# A two-helix minibinder against a PTS EIIB domain

A glycine, set between a tyrosine and a tryptophan, leaves room for a binder to approach a helix of the target closely. That target is a PTS EIIB type-3 domain-containing protein from Lactobacillaceae, and the binder is a 63-residue minibinder. All structures and outcomes here are computational predictions, and none comes from an assay.

Target sequence: MLFYKYQLSTGDAIMKNVLLVCGQGISSQLFLGEAKRTAETQRVPLHFSATSLMEVTPELLAEQDLVLLAPQVAYQAKMRAKIGDQVQTAPIPNDIYGWLNSQALVKYACHQLNFAPAAVTVAY

Starting binder: NEEEKKEKKEVLKNFKEMFAKQEKVLAKMESSGSSSKEDIERAKAEIQHLTENIKFIEKDLKD

Computed backbone of the complex, before any changes:
């Protein structure tokens, strides 16, 4: 019998850890806070955290299911490849990051983690 | 390298366009008087966010 892991991610009660890697700035806390609230409201099992590129360590990456790179750091090909060797990594689209679009960010993270679209459906 | 520099310039261009657009939005919000304090503070936070990122990329391009 196959375990439920062949079901869409919505059948998994375990939280997925998503790390945002960005430059320094006050606005990263706003974006992070709104992403957390959006995931909670939509009942999406994502745990968001954020750090700067300089503070990324292999130990931190080992805790993550997905790393999302802000556009201002995503163009660093060597660093992006190094992180991607350890953990699934994707760039945040310019419009999502530039507008601090937390709803689009949560949807993007779910897509990267192969969550079913129903996992992000908000009743009513 | 040259591909990374090209990507930096494209991101910078996009953020500058967003910045200019959002400054117009904020100016309308403040002149109209019909926007909530929370909406105005959000718009200001978005402008600050774009400013911080534009400065970060411009500094990185000079290095």
């Amino acid at each position: 019998m196959l375990f439920y892991k062949y079901q869409l991610s919505t059948g998994d009660a375990i939280m997925k850890n998503v790390l945002l890697v960005c430059g320094q700035g006050i606005s990263s806390q706003l974006f992070l806070g709104e992403a957390k609230r959006t995931a909670e409201t939509q009942r999406v099992p994502l745990h968001f955290s954020a750090t700067s590129l300089m503070e990324v360590t292999p130990e931190l990456l080992a805790e993550q299911d997905l790393v999302l790179l802000a556009p201002q750091v995503a163009y660093q090909a060597k660093m992006r490849a190094k992180i991607g060797d350890q953990v699934q990594t994707a760039p945040i689209p310019n419009d999502i990051y530039g507008w601090l679009n937390s709803q689009a960010l949560v949807k993007y993270a779910c897509h990267q983690l192969n969550f079913a679209p129903a996992a992000v459906t908000v009743a009513y | 390298n040259e591909e990374e520099k090209k990507e930096k310039k494209e991101v910078l261009k996009n953020f500058k366009e967003m910045f200019a657009k959002q400054e117009k939005v904020l100016a309308k919000m403040e002149s109209s008087g019909s926007s909530s304090k929370e909406d105005i503070e959000r718009a200001k936070a978005e402008i600050q966010h774009l400013t911080e990122n534009i400065k970060f990329i411009e500094k990185d391009l000079k290095d």

The glycine is the target's Gly98, flanked by Tyr97 and Trp99. The site extends to Pro71, Gln72 and Tyr75 on another helix, and also includes Ser27 and Glu34. Each variant is made from the baseline, the best design so far, and compared with it.

## Around the target's Gly98

The first variant changes binder Phe15 to Leu and Leu50 to Tyr, and the predicted interaction is severely undermined. In the baseline, Phe15 lies against the target's Pro71, Asn94 and Gly98, and Leu50 also meets Gly98. Leucine may underfill the ring's space, or tyrosine may crowd the glycine, but the variant cannot be placed reliably enough to tell.

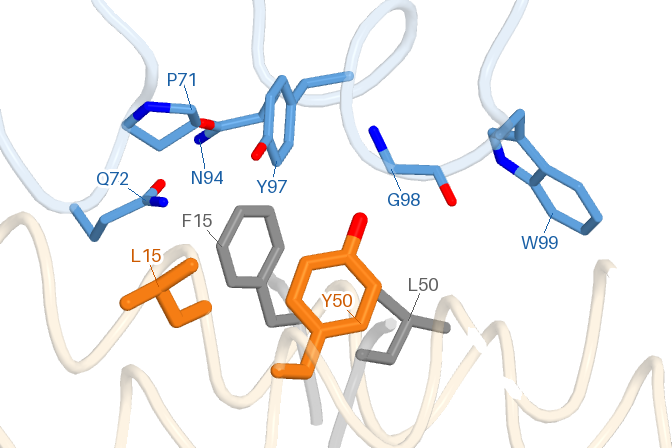
Phe15 to Leu and Leu50 to Tyr near Pro71, Asn94 and Gly98, with old side chains gray, new ones orange and target residues blue. These views use one predicted model apiece and draw its polar contacts as dashes; some don't hold up in repeat predictions, and the text doesn't count them.

After Phe15 to Val and Gln22 to Val, modelled binding deteriorates sharply, and no dependable complex emerges. The short valines probably struggle to reach the surfaces their predecessors cover, including the target's Trp99 in the case of Gln22.

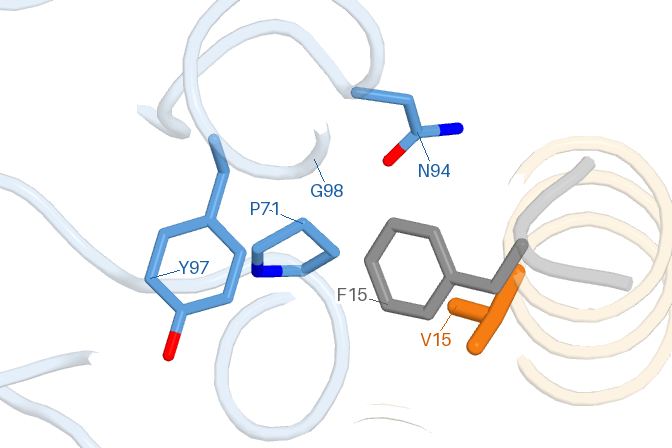
Phe15 to Val beside the target's Pro71, Asn94, Tyr97 and Gly98.

For predicted binding, Met18 to Trp with His49 to Thr is highly detrimental. Met18 rests on the target's Asp95, Gly98 and Trp99, while His49 hydrogen-bonds to the Tyr97 backbone and touches Gly98 and Leu100. The variant's position is uncertain, but tryptophan may be too bulky and threonine too short to preserve these contacts.

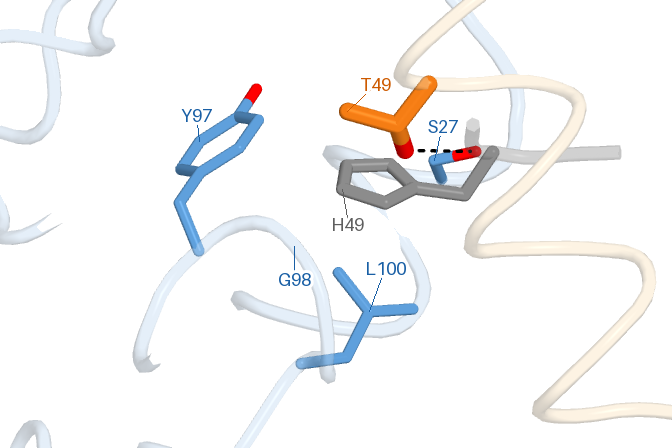
His49 to Thr near the target's Ser27, Tyr97, Gly98 and Leu100.

The computed grip of the variant with Glu7 to Phe and His49 to Phe loosens greatly, leaving no well-defined binding mode. Glu7 originally lies on the target's Tyr75. Phenylalanine keeps a ring at position 49 but cannot form histidine's hydrogen bond, a plausible cost that is not separable from the other replacement.

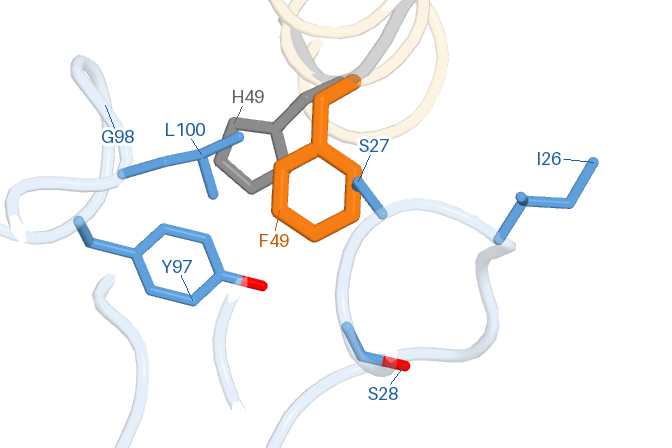
His49 to Phe, overlaid on the earlier design's pose, near the target's Ser27, Tyr97 and Leu100.

Incorporating Met18 to Leu and Ile57 to Met is predicted to reduce affinity steeply. Both keep hydrophobic character, yet no convincing complex forms. Shape may therefore matter, since leucine adds a branch beside the target's Trp99 and methionine removes one beside Gln72.

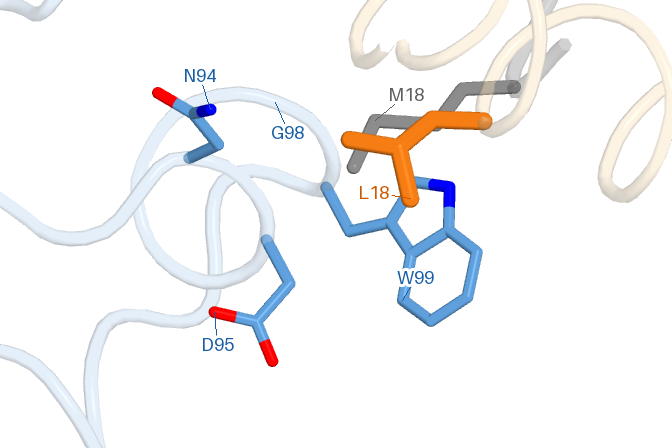
Met18 to Leu among the target's Asn94, Asp95, Gly98 and Trp99.

With Leu12 to Tyr and Glu46 to Ile, the binder is expected to bind more tightly. Glu46 only grazes the target's Trp99 and Leu100, whereas isoleucine settles against both, plausibly because a nonpolar side chain suits them better than a carboxylate. Position 12 has no consistent target contact before or after, though an indirect contribution remains possible. Both replacements enter the baseline.

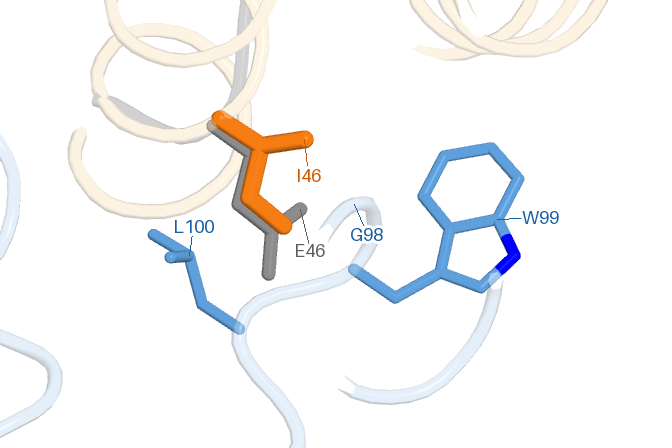
Glu46 to Ile beside the target's Gly98, Trp99 and Leu100.

## Beside the target's Gln72

Due to Asn53 to Thr and Phe56 to Glu, the modelled interaction is reinforced. Thr53 gives up asparagine's hydrogen bond to the target's Gln72. Glu56 forms one instead, while abandoning the phenylalanine's contacts with Gly23 and Val73. Elsewhere, binder Val11 gains contact with Tyr75, Asn14 with Asn94 and Phe15 with Tyr97, while Met18 leaves Asp95. The benefit may thus come from a small reseating of the binder, and this variant becomes the baseline.

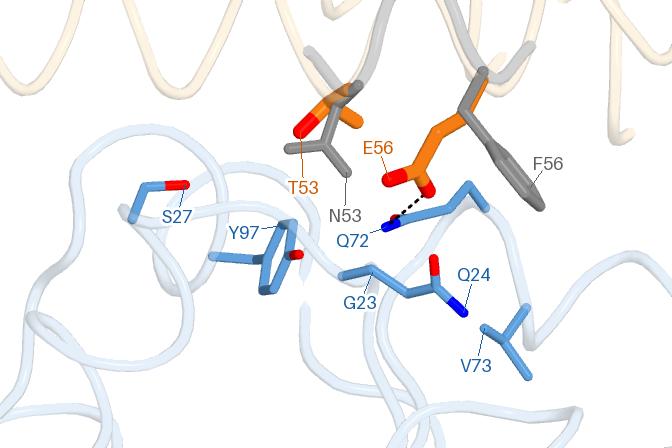
Phe56 to Glu and Asn53 to Thr near the target's Gly23, Gln72, Val73 and Tyr97.

Predicted binding after Leu50 to Gly and Ile57 to Lys deteriorates drastically, with no trustworthy placement on the target. Glycine removes the side chain that covers the target's Gly98 and tends to destabilize helices. Lysine brings a charge to where Ile57 meets Gln72 and Tyr75. Either could be responsible.

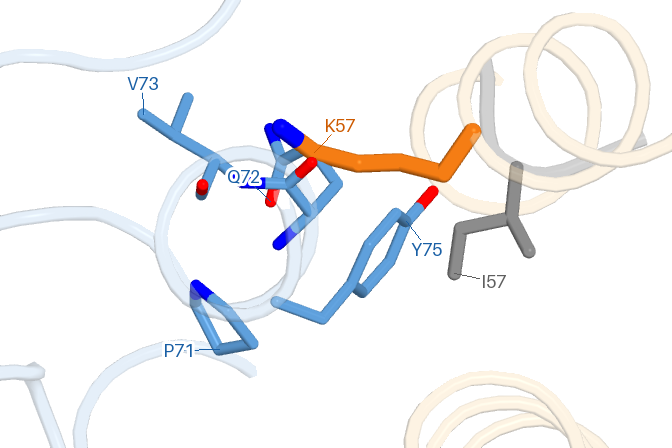
Ile57 to Lys, overlaid on the earlier design's pose, near the target's Pro71, Gln72 and Tyr75.

## The target's Asn94 to Leu100 stretch

Phe15 to Gln with Lys21 to Arg is computed to be detrimental to binding. Phe15 now spans the target's Pro71, Asn94, Tyr97 and Gly98, but glutamine only brushes Asn94 and Gly98. Arg21 engages Trp99 more fully than lysine does, apparently without making up for the missing ring.

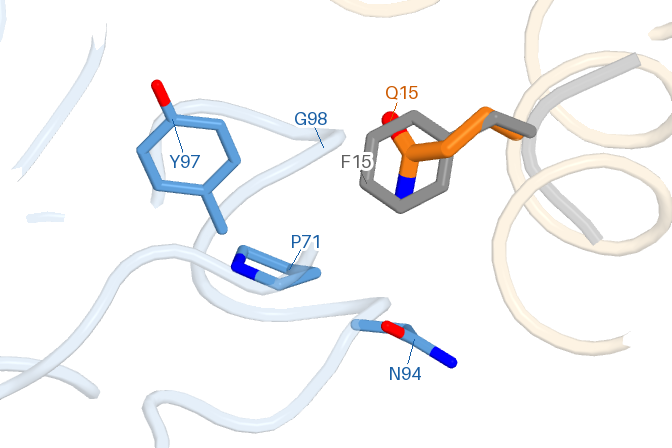
Phe15 to Gln facing the target's Pro71, Asn94, Tyr97 and Gly98.

With Lys8 to Arg and Phe15 to Arg, the predicted grip loosens. Position 8 stays on the target's Tyr75. Arg15 hydrogen-bonds to Gln72 and Asn94 and touches Tyr97, but loses Pro71 and Gly98. Polar bonds seem a poor exchange for broad nonpolar coverage here.

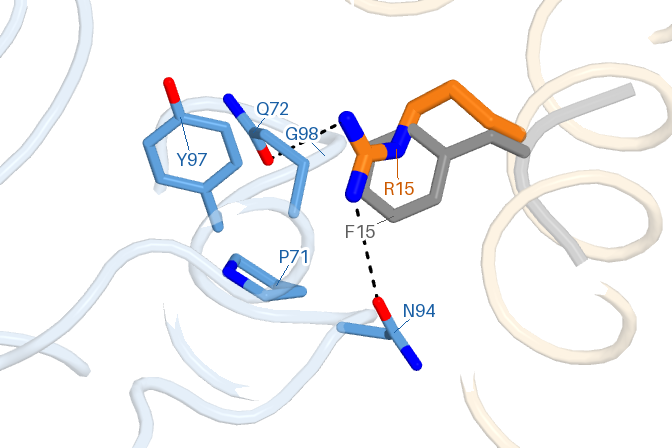
Phe15 to Arg near the target's Pro71, Gln72, Asn94 and Tyr97.

Incorporating Met18 to Ser and Arg42 to Met is expected to reduce affinity greatly. Serine keeps only a faint contact with the target's Trp99, where methionine covers Asn94, Gly98 and Trp99. Neutral Met42 merely skims Leu30, forfeiting arginine's salt bridge to Glu34 and its hydrogen bond to the Leu100 backbone. Both losses probably contribute.

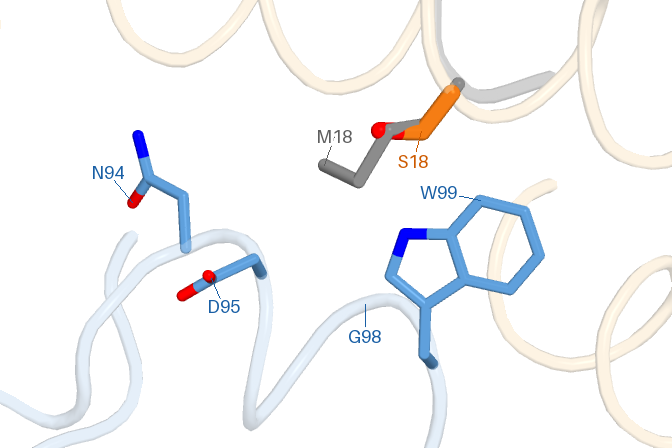
Met18 to Ser near the target's Asn94, Gly98 and Trp99.

## The target's Tyr75 edge and its neighbours

With Lys8 to Val and Glu56 to Pro, the binder is predicted to bind more tightly. Val8 remains on the target's Tyr75, and Pro56 touches Gln72 without glutamate's hydrogen bond. Binder Asn14 gains a hydrogen bond to Asn94, Thr53 settles on Tyr97 and Asp60 on Tyr75, while Glu4 leaves Gln76. Proline usually disrupts helices, but may be tolerated this near the chain's end. The local contacts do not readily explain the gain. Both replacements are carried forward.

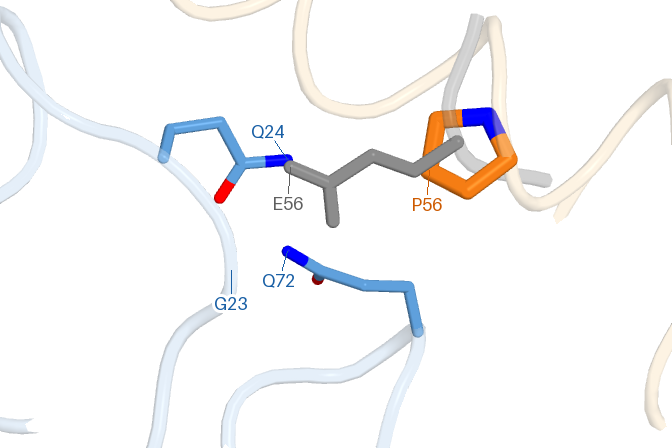
Glu56 to Pro near the target's Gly23, Gln24 and Gln72.

Due to Glu4 to Met and Phe15 to Val, the computed interaction is badly undermined. Met4 keeps the contact with the target's Tyr75, but Val15 has no steady partner and Asn14 loses its hydrogen bond to Asn94. Binder Val11 picks up Pro71, which seems insufficient to replace the ring.

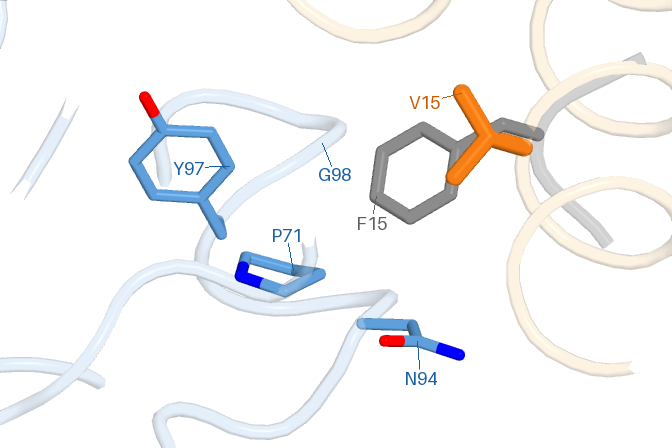
Phe15 to Val opposite the target's Pro71, Asn94, Tyr97 and Gly98.

Modelled binding after Glu4 to Leu and Ile57 to Val deteriorates. Both positions lose the target's Tyr75: Leu4 moves to Lys78 and Met79, and Val57 retains only Gln72. Binder Glu7 gains a salt bridge to Lys78 and Asp60 a hydrogen bond to Gln76, but the Asn14 bond to Asn94 and the Pro56 contact with Gln72 disappear. This suggests a shift into a less favorable seat.

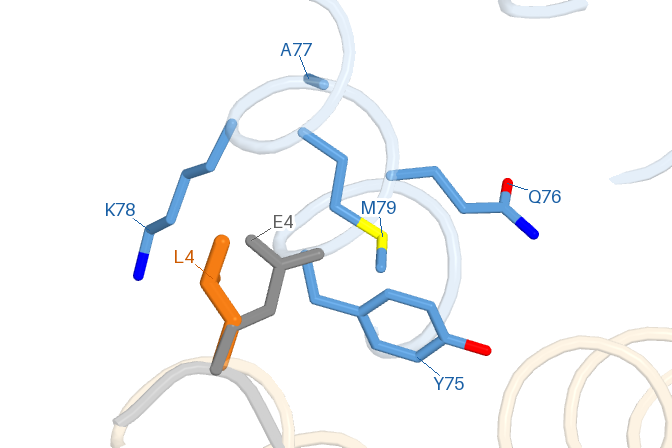
Glu4 to Leu near the target's Tyr75, Lys78 and Met79.

For predicted binding, Glu4 to Gln with Pro56 to Ala is about neutral, and the baseline is kept. Gln4 stays on the target's Tyr75 and adds a hydrogen bond to the Ala77 backbone. Ala56 contacts Gln72 and Tyr75 only lightly, and Ile57 leaves Gln72. These changes may offset each other, or each may matter little.

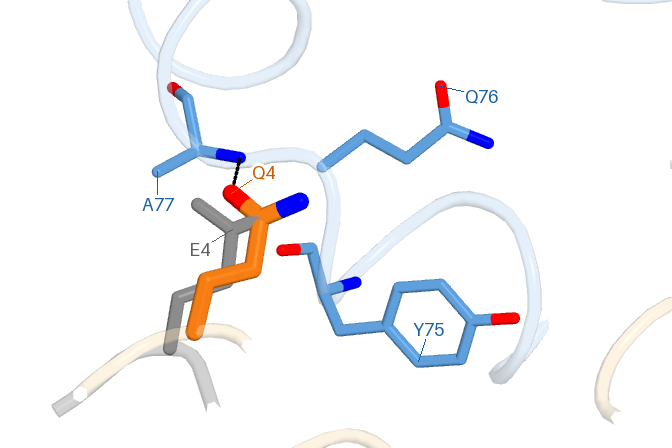
Glu4 to Gln beside the target's Tyr75, Gln76 and Ala77.

The expected grip of the variant with Glu7 to Arg and Phe15 to Val loosens. Arg7 largely withdraws from the target's Tyr75, and Val15 again finds no stable contact, although Val11 reaches Pro71. The decline is milder than in the other Val15 variants, so the accompanying replacement or the baseline probably influences its size.

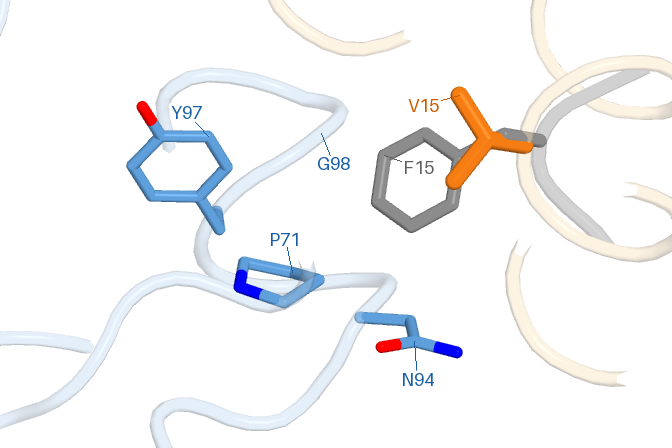
Phe15 to Val with the target's Pro71, Asn94, Tyr97 and Gly98.

## The resulting interface

The best design carries Lys8 to Val, Leu12 to Tyr, Glu46 to Ile, Asn53 to Thr and Phe56 to Pro, the last by way of glutamate. It is predicted to bind far better than the starting binder, with a confidently modelled interface.

Final binder: NEEEKKEVKEVYKNFKEMFAKQEKVLAKMESSGSSSKEDIERAKAIIQHLTETIKPIEKDLKD

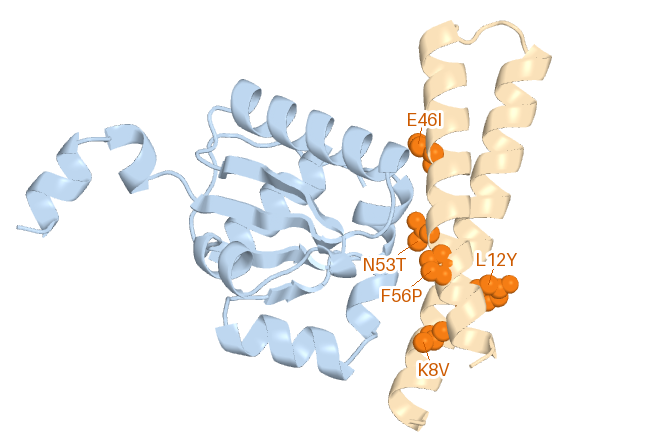
The final complex, with the target pale blue, the binder pale orange and side chains that differ from the start as orange spheres.

Because replacements come in pairs, preferences at single positions are inferences. The predictions favor nonpolar coverage around the target's Gly98 and Trp99: an aromatic Phe15 that also reaches Pro71 and Tyr97, a flexible Met18, and aliphatic Ile46 and Leu50. They also favor keeping the binder's polar anchors, with Arg42 paired to Glu34 and His49 hydrogen-bonded to Ser27 and the Tyr97 backbone.

The target's Tyr75 is best served by contacts from both binder helices, including Val8, Val11, Ile57 and Asp60. Beside Gln72, compact residues at binder positions 53 and 56 suffice, and neither needs a hydrogen bond. The predictions argue against smaller or polar side chains at position 15, against replacing Met18, Arg42, His49, Leu50 or Ile57 in the ways tried, and against changes that draw the binder off Tyr75.